The target was an RRM domain-containing protein from Lentinula, possibly a single domain of it: MRSPTIGTARGKKRKLVINGVEENDVRAVQAVRIWCESFGEVKKFERRDNGSLVVDWRSKNVNDMVCRVQANVFIKGAGSVALSWIQS

The starting design was an antibody Fv with heavy and light variable domains: VH: EVQLVESGGGLIQPGGSLRLSCSASEFELFFFWMTWVRQAPGKGLEWVSIISNAGKTNYADSVKGRFSISRDDSRNTLYLQMNSLRAEDTAVYYCARLEGFYIVPPNADEFGIWGQGTMVTVSS VL: QSALTQPPSASGSPGQSVTISCTGTRSDIGEYNYLSWYQQHPGKAPKLIISETSKRPSGVPARFSGSKSGNRASLTVSGLQTEDEADYYCSSQASVNMKQVFGTGTKVTVL

Predicted structure:
């Protein structure tokens, strides 16, 4: 049984959601991937049907820390992107 | 307002230890590389230590083995543990946010963020 | 560890231009590094005035400009004003080496 509000519950994990990176902009996608990898080993880097990127790290601590920010940010090489998260 | 505030400086005898703190306000420390820079009275700026957003560290040769940089991103605070202090460690210690890696701040007013410094005096 | 070499002083009259050099090795300046310039007034923390070799942060007057050629970087202060009297430091940093290096500093005097 899972709750959308999580402090430290087992099996619940925030994953970063990135919007504003076009699928055909190969350089921007690579810049975003490199930025994500700077925090630690990326477990999954997947594009959803709605066009957003979903990022999951091997370390849950990295997921938790990165997902503390819901904001527009400027990533060098990719431009302005929107950061949010989902919980699964 | 985006700012950094150092604390923990003071007068200490040679061989002693101090822990400096650097509190960040209105930005998430987690996203940035951070550095400690010192300035002895009447002297120039000297790099001390750096820590990446992933927690990797490096040190100037003059402090390697004696100083340890760390970050507590949940408290939005950077630390410098200084052990085996010597007279030549006497300086104002600044923490600073490094720019130009990966994320560029969305507001130009957020560039070049340094604290006001904290004075460390090592004297017998 | 080495420092970047700057002249110890430079001077000019109000309205004139002053150029400060910053010389290092190929690995310090000649290759891509994050190269910056800082202004420091007495008793104050350093203030970033040039980032990425030539970019000015918001609020820095247009009379400050930076450039790089080979292993040498330059800061030019045109239209010199009395408040420009300060110490100036270049700095180089690179993520690959996880190092930061400062120049020896230049005291600019407005005559």
């Amino acid at each position: 049984m899972r709750s959308p509000t999580i402090g430290t519950a087992r099996g619940k994990k925030r994953k970063l959601v990135i919007n504003g990176v076009e699928e055909n902009d190969v350089r921007a996608v690579q810049a975003v991937r490199i930025w994500c990898e700077s925090f630690g080993e990326v477990k999954k880097f997947e594009r959803r049907d709605n066009g957003s990127l979903v990022v999951d790290w091997r370390s849950k601590n990295v997921n938790d820390m990165v997902c503390r920010v819901q904001a527009n940010v400027f990533i060098k090489g990719a431009g302005s992107v929107a950061l949010s998260w989902i919980q699964s | 307002e985006v700012q950094l505030v150092e604390s923990g400086g003071g007068l200490i005898q040679p061989g002693g230890s101090l822990r400096l703190s650097c509190s960040a306000s209105e930005f998430e420390l987690f996203f940035f590389w951070m550095t400690w820079v010192r300035q002895a009275p009447g002297k120039g700026l000297e790099w001390v230590s750096i820590i990446s957003n992933a927690g990797k560290t490096n040190y100037a040769d003059s402090v390697k083995g004696r100083f340890s940089i760390s970050r507590d991103d949940s408290r939005n605070t950077l630390y410098l543990q200084m052990n085996s202090l010597r007279a030549e460690d006497t300086a104002v210690y600044y923490c600073a946010r490094l720019e130009g890696f990966y994320i560029v701040p969305p507001n130009a007013d957020e560039f070049g963020i340094w604290g006001q410094g904290t004075m460390v005096t090592v004297s017998s | 560890q080495s420092a970047l070499t700057q002249p110890p002083s430079a001077s000019g009259s109000p309205g004139q231009s002053v150029t400060i050099s910053c010389t290092g090795t190929r690995s310090d300046i000649g290759e891509y590094n994050y190269l910056s310039w800082y202004q420091q007034h007495p008793g104050k923390a350093p203030k970033l005035i040039i980032s990425e070799t030539s970019k000015r942060p918001s609020g820095v007057p247009a009379r400050f400009s930076g450039s790089k050629s080979g292993n040498r970087a330059s800061l030019t202060v045109s239209g010199l004003q009395t408040e420009d009297e300060a110490d100036y430091y270049c700095s180089s940093q690179a993520s690959v080496n996880m190092k930061q290096v400062f120049g020896t500093g230049t005291k600019v005097t407005v005559l």

The site spanned helical target residues (Ile34, Trp35, Ser38, Phe39, Met65, Val66, Arg68), a strand (Val73, Phe74, Ile75) and loop residues (Val69, Gln70, Lys76). The heavy chain made most of the starting contacts, with CDR-H1 and CDR-H2 against the helices and CDR-H3 forming backbone hydrogen bonds to target Phe74 and Lys76. Numbering runs sequentially along each chain.

All structures and outcomes here are model predictions, with no experimental testing. Each candidate was compared with the parent sequence, the best design up to that point.

## Candidate 1

Heavy-chain Phe30 to Leu and Tyr102 to Asn came out far behind in the prediction. Phe30 had rested on target Phe39, Met65 and Val66, and Tyr102 on target Ile34, Trp35 and Ser38. No reliable binding geometry emerged, perhaps because both patches lost an aromatic ring at once.

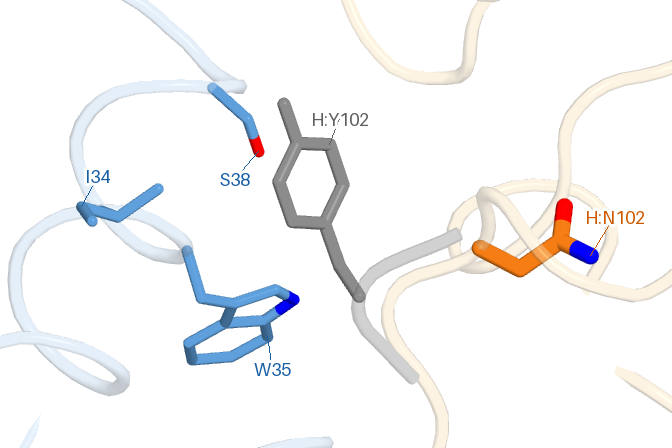
Heavy-chain Tyr102 to Asn is overlaid on the parent's pose, with the old side chain gray, the new one orange and target Ile34, Trp35 and Ser38 blue. In every panel, a dashed line is a polar contact in that particular model; the text counts only contacts that most of the models share.

## Candidate 2

With heavy-chain Ile103 to Met and light-chain Glu52 to Asp, predicted affinity fell sharply. Ile103 had leaned on target Trp35, while Glu52 only grazed target Lys76. The model could not place this candidate confidently, and the old contacts do little to explain why such conservative substitutions cost so much.

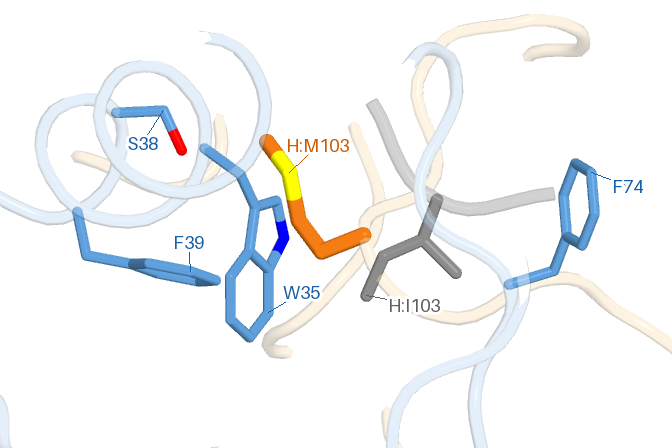
Heavy-chain Ile103 to Met is overlaid on the parent's pose near target Trp35 and Phe74.

## Candidate 3

Heavy-chain Asn53 to Asp and Ala54 to Ser gave a large predicted loss. Asn53 had hydrogen-bonded to target Ser38, and both residues touched target Phe39. The binding mode became uncertain. Asp lacks the amide's hydrogen-bond donor, and added charge and polarity may have been unwelcome beside a phenyl ring.

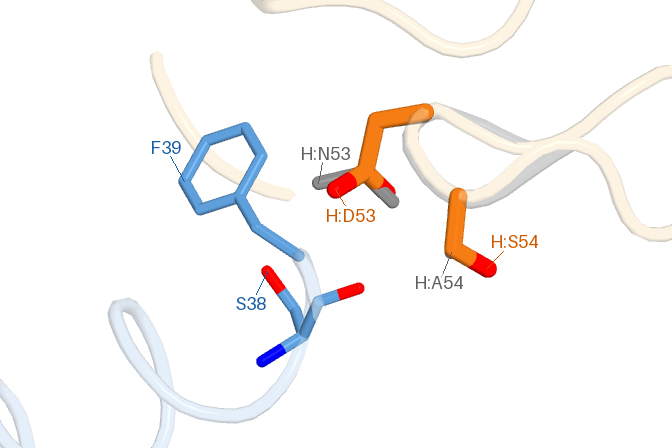
Heavy-chain Asn53 to Asp and Ala54 to Ser are overlaid on the parent's pose beside target Ser38 and Phe39.

## Candidate 4

Heavy-chain Phe31 to Met and Glu99 to Asp came out ahead in the prediction. Phe31 had contacted target Trp35, Phe39 and Val69; Met31 kept Val69 and reached Val73 instead of the aromatics. A flexible hydrophobic chain may have fitted these valines better than a rigid ring. Position 99 had no lasting target contact in either form, though an indirect contribution was possible. This candidate became the parent sequence.

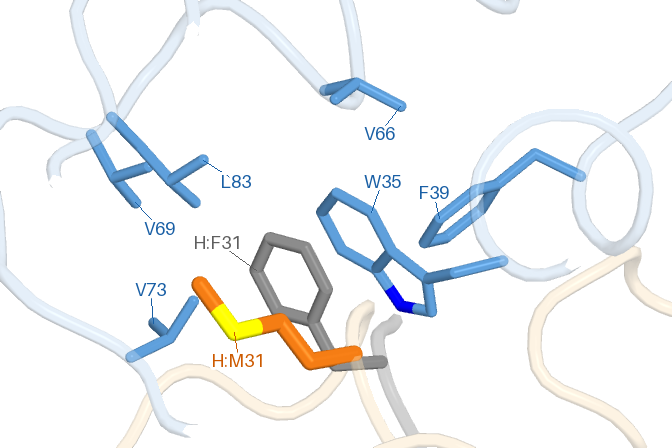
Heavy-chain Phe31 to Met is shown among target Trp35, Phe39, Val69 and Val73.

## Candidate 5

Predicted affinity dropped steeply with heavy-chain Phe30 to Trp and Tyr102 to Lys. In this parent, Phe30 nestled among target Phe39, Met65, Val66, Arg68 and Val69. No dependable complex was found. The larger indole may have crowded that patch, or Lys102 may have brought unfavorable charge near target Ile34 and Lys76.

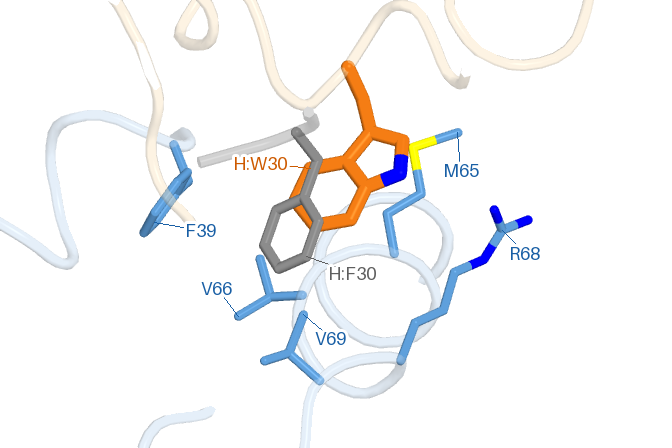
Heavy-chain Phe30 to Trp is shown with target Phe39, Met65, Val66, Arg68 and Val69.

## Candidate 6

Heavy-chain Ile103 to Ser and Ala108 to Glu produced a predicted gain. Ile103 had packed against target Trp35 and Val73, whereas Ser103 hydrogen-bonded to Trp35. Tryptophan is largely hydrophobic, but its indole NH can pair with a small hydroxyl, which may have helped here. Position 108 made no persistent contact before or after, and its share is unknown.

The gain came despite three lost contacts: heavy-chain Phe30 with target Met65, Met31 with target Val69, and Tyr102 with target Trp35. Both substitutions entered the parent sequence.

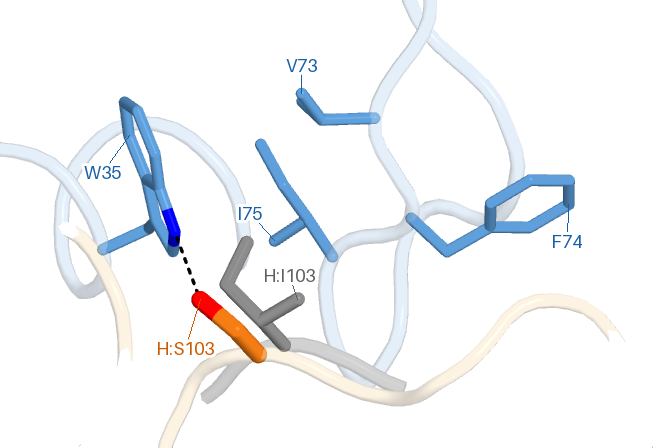
Heavy-chain Ile103 to Ser is shown near target Trp35, Val73, Phe74 and Ile75.

## Candidate 7

Heavy-chain Gly100 to Leu and Tyr102 to Ser fell far behind in the prediction. Both original residues had hydrogen-bonded to target Lys76 through their backbones, and the candidate had no convincing pose. Replacing glycine may have restricted the loop's shape, while Ser102 offered little to cover target Ile34.

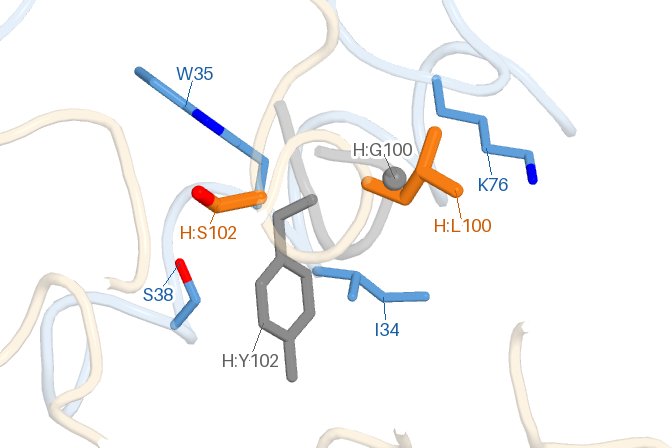
Heavy-chain Gly100 to Leu and Tyr102 to Ser are shown with target Ile34, Trp35, Ser38 and Lys76.

## Candidate 8

A large predicted loss followed heavy-chain Asn53 to Arg and Ser103 to Val. The original side chains had hydrogen-bonded to target Ser38 and Trp35, respectively. The model settled on no clear arrangement. Valine has no hydroxyl, and arginine may have been too long for the space beside target Ser38 and Phe39.

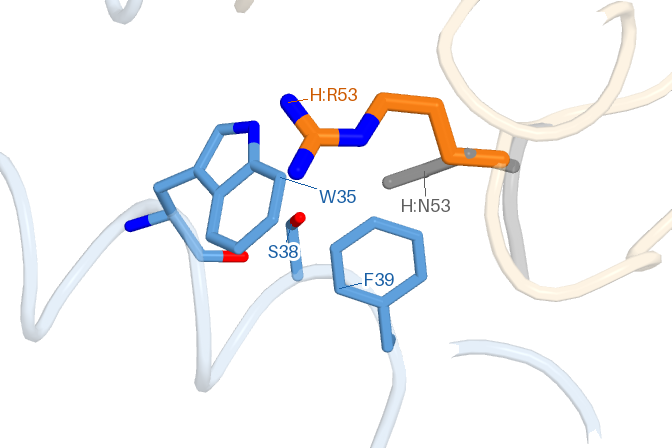
Heavy-chain Asn53 to Arg is overlaid on the parent's pose near target Trp35, Ser38 and Phe39.

## Candidate 9

With heavy-chain Phe101 to Leu and Tyr102 to Leu, predicted affinity fell. Position 101 only brushed target Lys76 in either form. Leu102 retained the backbone hydrogen bond to that lysine but lost the packing on target Ile34 and Ser38, suggesting that the tyrosine ring added something the backbone alone could not supply.

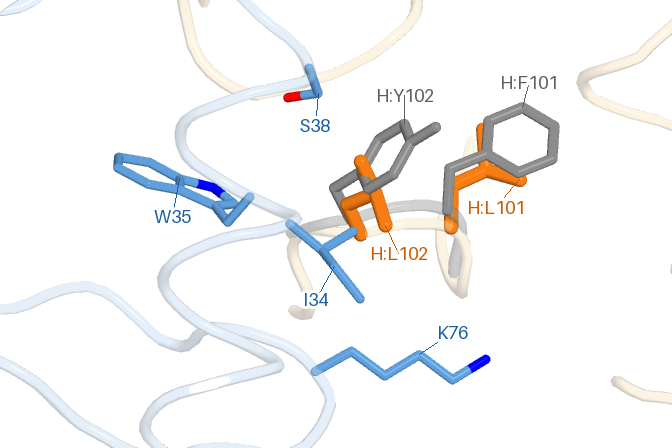
Heavy-chain Phe101 to Leu and Tyr102 to Leu are shown with target Ile34, Trp35, Ser38 and Lys76.

## Candidate 10

Heavy-chain Asn53 to Ala and Tyr102 to His came out far behind in the prediction. Both original residues had touched target Ser38, and without them the antibody's placement was unresolved. Alanine cannot form the side-chain hydrogen bond, and histidine's smaller, more polar ring may have covered target Ile34 poorly.

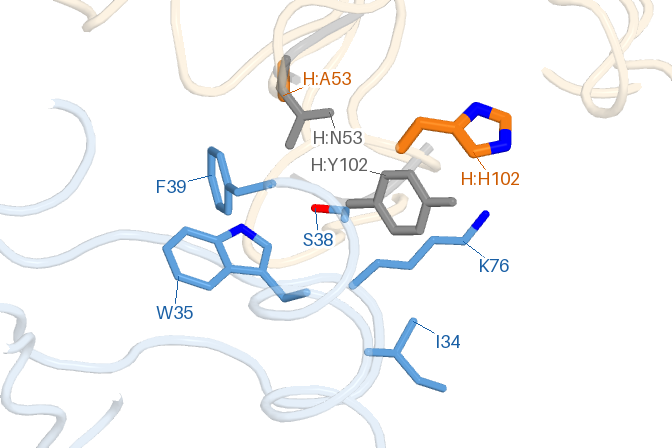
Heavy-chain Asn53 to Ala and Tyr102 to His are overlaid on the parent's pose near target Ile34, Ser38 and Phe39.

## Candidate 11

For heavy-chain Met31 to Lys and Asn53 to Thr, the predicted loss was large, and no trustworthy pose resulted. Lysine would put a charge where Met31 had met hydrophobic target Val73. Threonine can hydrogen-bond, but may have been too short to reach target Ser38.

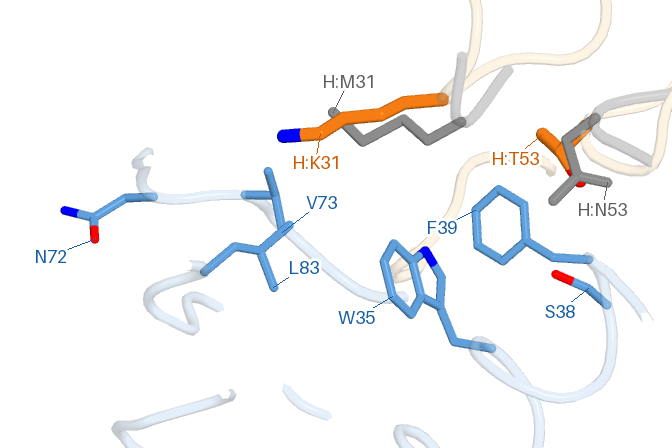
Heavy-chain Met31 to Lys and Asn53 to Thr are overlaid on the parent's pose near target Ser38, Phe39 and Val73.

## Candidate 12

Heavy-chain Phe30 to Lys and Pro106 to Leu sent predicted affinity sharply down. Phe30 had been lying against target Trp35, Phe39 and Val66, and Pro106 against target Phe74. The complex could not be modelled with confidence. Burying a charge in that nonpolar patch or loosening CDR-H3 could each have been responsible.

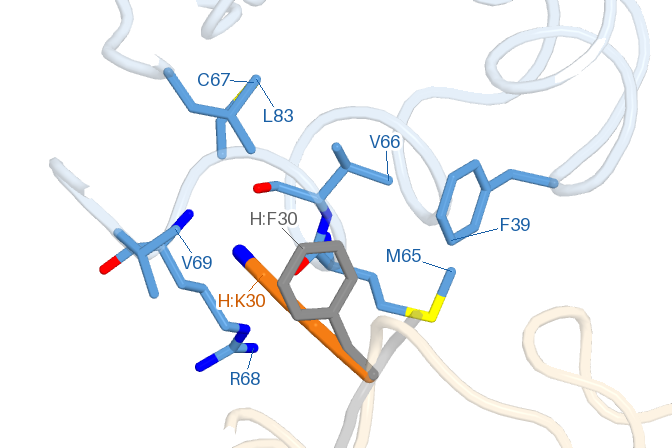
Heavy-chain Phe30 to Lys is overlaid on the parent's pose among target Phe39, Met65, Val66 and Val69.

## Candidate 13

Heavy-chain Tyr102 to Phe and Ser103 to Val came out behind in the prediction. Phe102 kept the tyrosine's contacts and added target Trp35. Val103 exchanged the hydrogen bond to Trp35 for packing on target Trp35 and Ile75. Elsewhere, heavy-chain Phe30 gained target Arg68, and Asn53 stopped packing on target Ser38.

The extra packing apparently did not compensate for removing two hydroxyls. Since Val103 allowed a defined pose here, Arg53 was the likelier disruption in candidate 8.

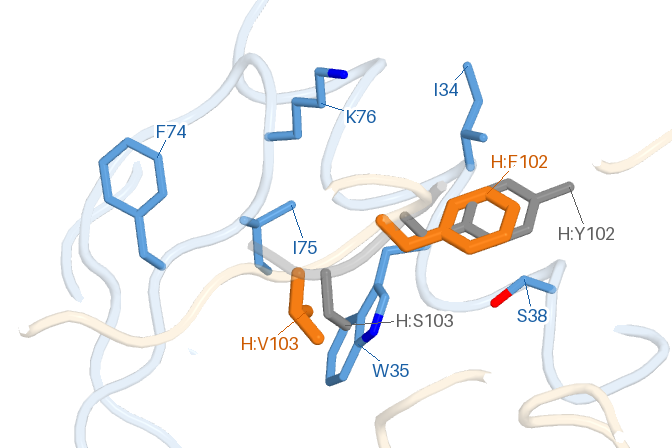
Heavy-chain Tyr102 to Phe and Ser103 to Val are shown with target Ile34, Trp35, Ser38 and Ile75.

## Candidate 14

Heavy-chain Ala54 to Trp and Pro106 to Leu brought a large predicted loss, with no well-defined binding mode. Tryptophan may not have fitted where alanine's methyl met target Phe39. Losing the proline against target Phe74 was also a suspect, as in candidate 12, but it was never tested alone.

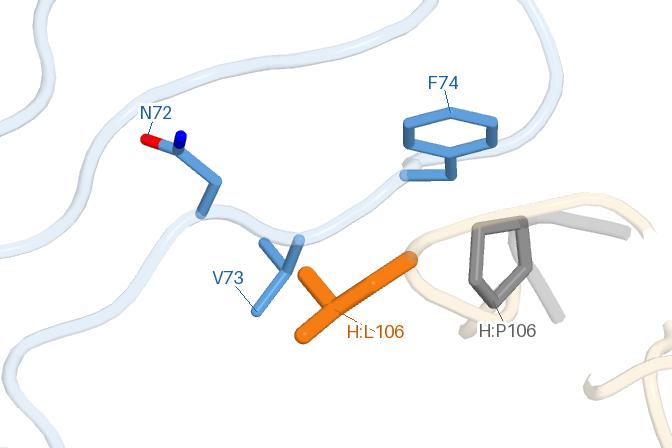
Heavy-chain Pro106 to Leu is shown beside target Asn72, Val73 and Phe74.

## Candidate 15

With heavy-chain Glu28 to Tyr and light-chain Tyr32 to Ser, predicted affinity rose. Glu28 had formed a salt bridge with target Arg68 in the starting design, but in this parent it only packed on target Val69. Tyr28 kept that contact, perhaps offering a better nonpolar surface, and heavy-chain Phe30 regained target Met65.

Light-chain Tyr32 had already lost its original hydrogen bond to target Lys76, and Ser32 made no stable contact either. The pair was carried into the parent sequence.

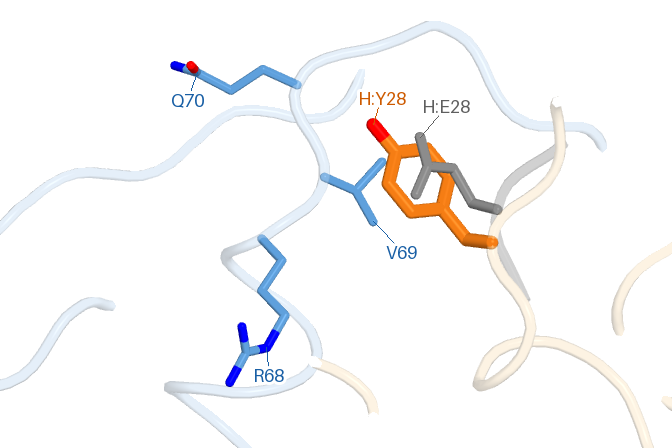
Heavy-chain Glu28 to Tyr is shown beside target Arg68, Val69 and Gln70.

## Candidate 16

Heavy-chain Tyr102 to Phe and Pro105 to Ser came out far behind in the prediction. Phe102 still touched target Ile34 and Ser38 but lost the backbone bond to target Lys76. Ser105, replacing a proline that scarcely met target Phe74, took over the backbone bond to it from heavy-chain Val104, which also stopped packing there.

Heavy-chain Met31 and Val104 gained contact with target Trp35, while Ser103 lost its hydrogen bond. Because Phe102 had preserved the Lys76 bond in candidate 13, removing the proline plausibly shifted the loop.

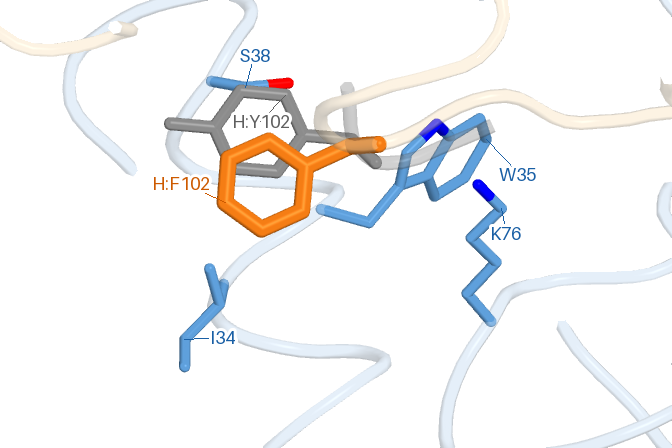
Heavy-chain Tyr102 to Phe is shown with target Ile34, Trp35, Ser38 and Lys76.

## The resulting design

Candidate 15 was the best overall, far ahead of the start in the prediction, with a moderately confident interface. It carried heavy-chain Tyr28, Met31, Asp99, Ser103 and Glu108, plus light-chain Ser32.

Its sequence was: VH: EVQLVESGGGLIQPGGSLRLSCSASEFYLFMFWMTWVRQAPGKGLEWVSIISNAGKTNYADSVKGRFSISRDDSRNTLYLQMNSLRAEDTAVYYCARLDGFYSVPPNEDEFGIWGQGTMVTVSS VL: QSALTQPPSASGSPGQSVTISCTGTRSDIGESNYLSWYQQHPGKAPKLIISETSKRPSGVPARFSGSKSGNRASLTVSGLQTEDEADYYCSSQASVNMKQVFGTGTKVTVL

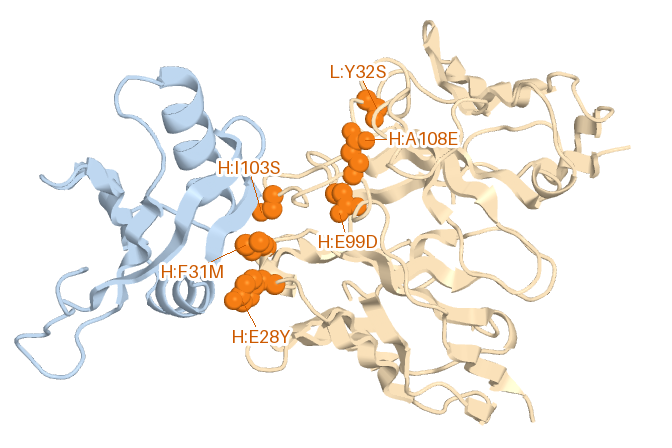
The final complex is shown with the target pale blue, the antibody pale orange and substituted side chains as orange spheres.

## What the predictions favored

Because substitutions came in pairs, individual preferences remain inferences. On the heavy chain, the predictions favored uncharged, largely hydrophobic CDR-H1 side chains: Tyr28 on target Val69, Phe30 across target Phe39, Met65, Val66 and Val69, and flexible Met31 on target Val73. In CDR-H2, they favored the Asn53 amide at target Ser38 and small Ala54 against target Phe39.

In CDR-H3, they favored Tyr102 over target Ile34 and Ser38, a small hydroxyl at 103 for target Trp35, and backbone bonds from Gly100 and Tyr102 to target Lys76 and from Val104 to target Phe74. Pro105 and Pro106 may have held that geometry.

Changes to avoid, on these predictions, were lysine on the hydrophobic patches, bulk at heavy-chain 54 or 100, and loss of either proline. Every candidate that replaced heavy-chain Phe30, Asn53 or Tyr102 came out behind.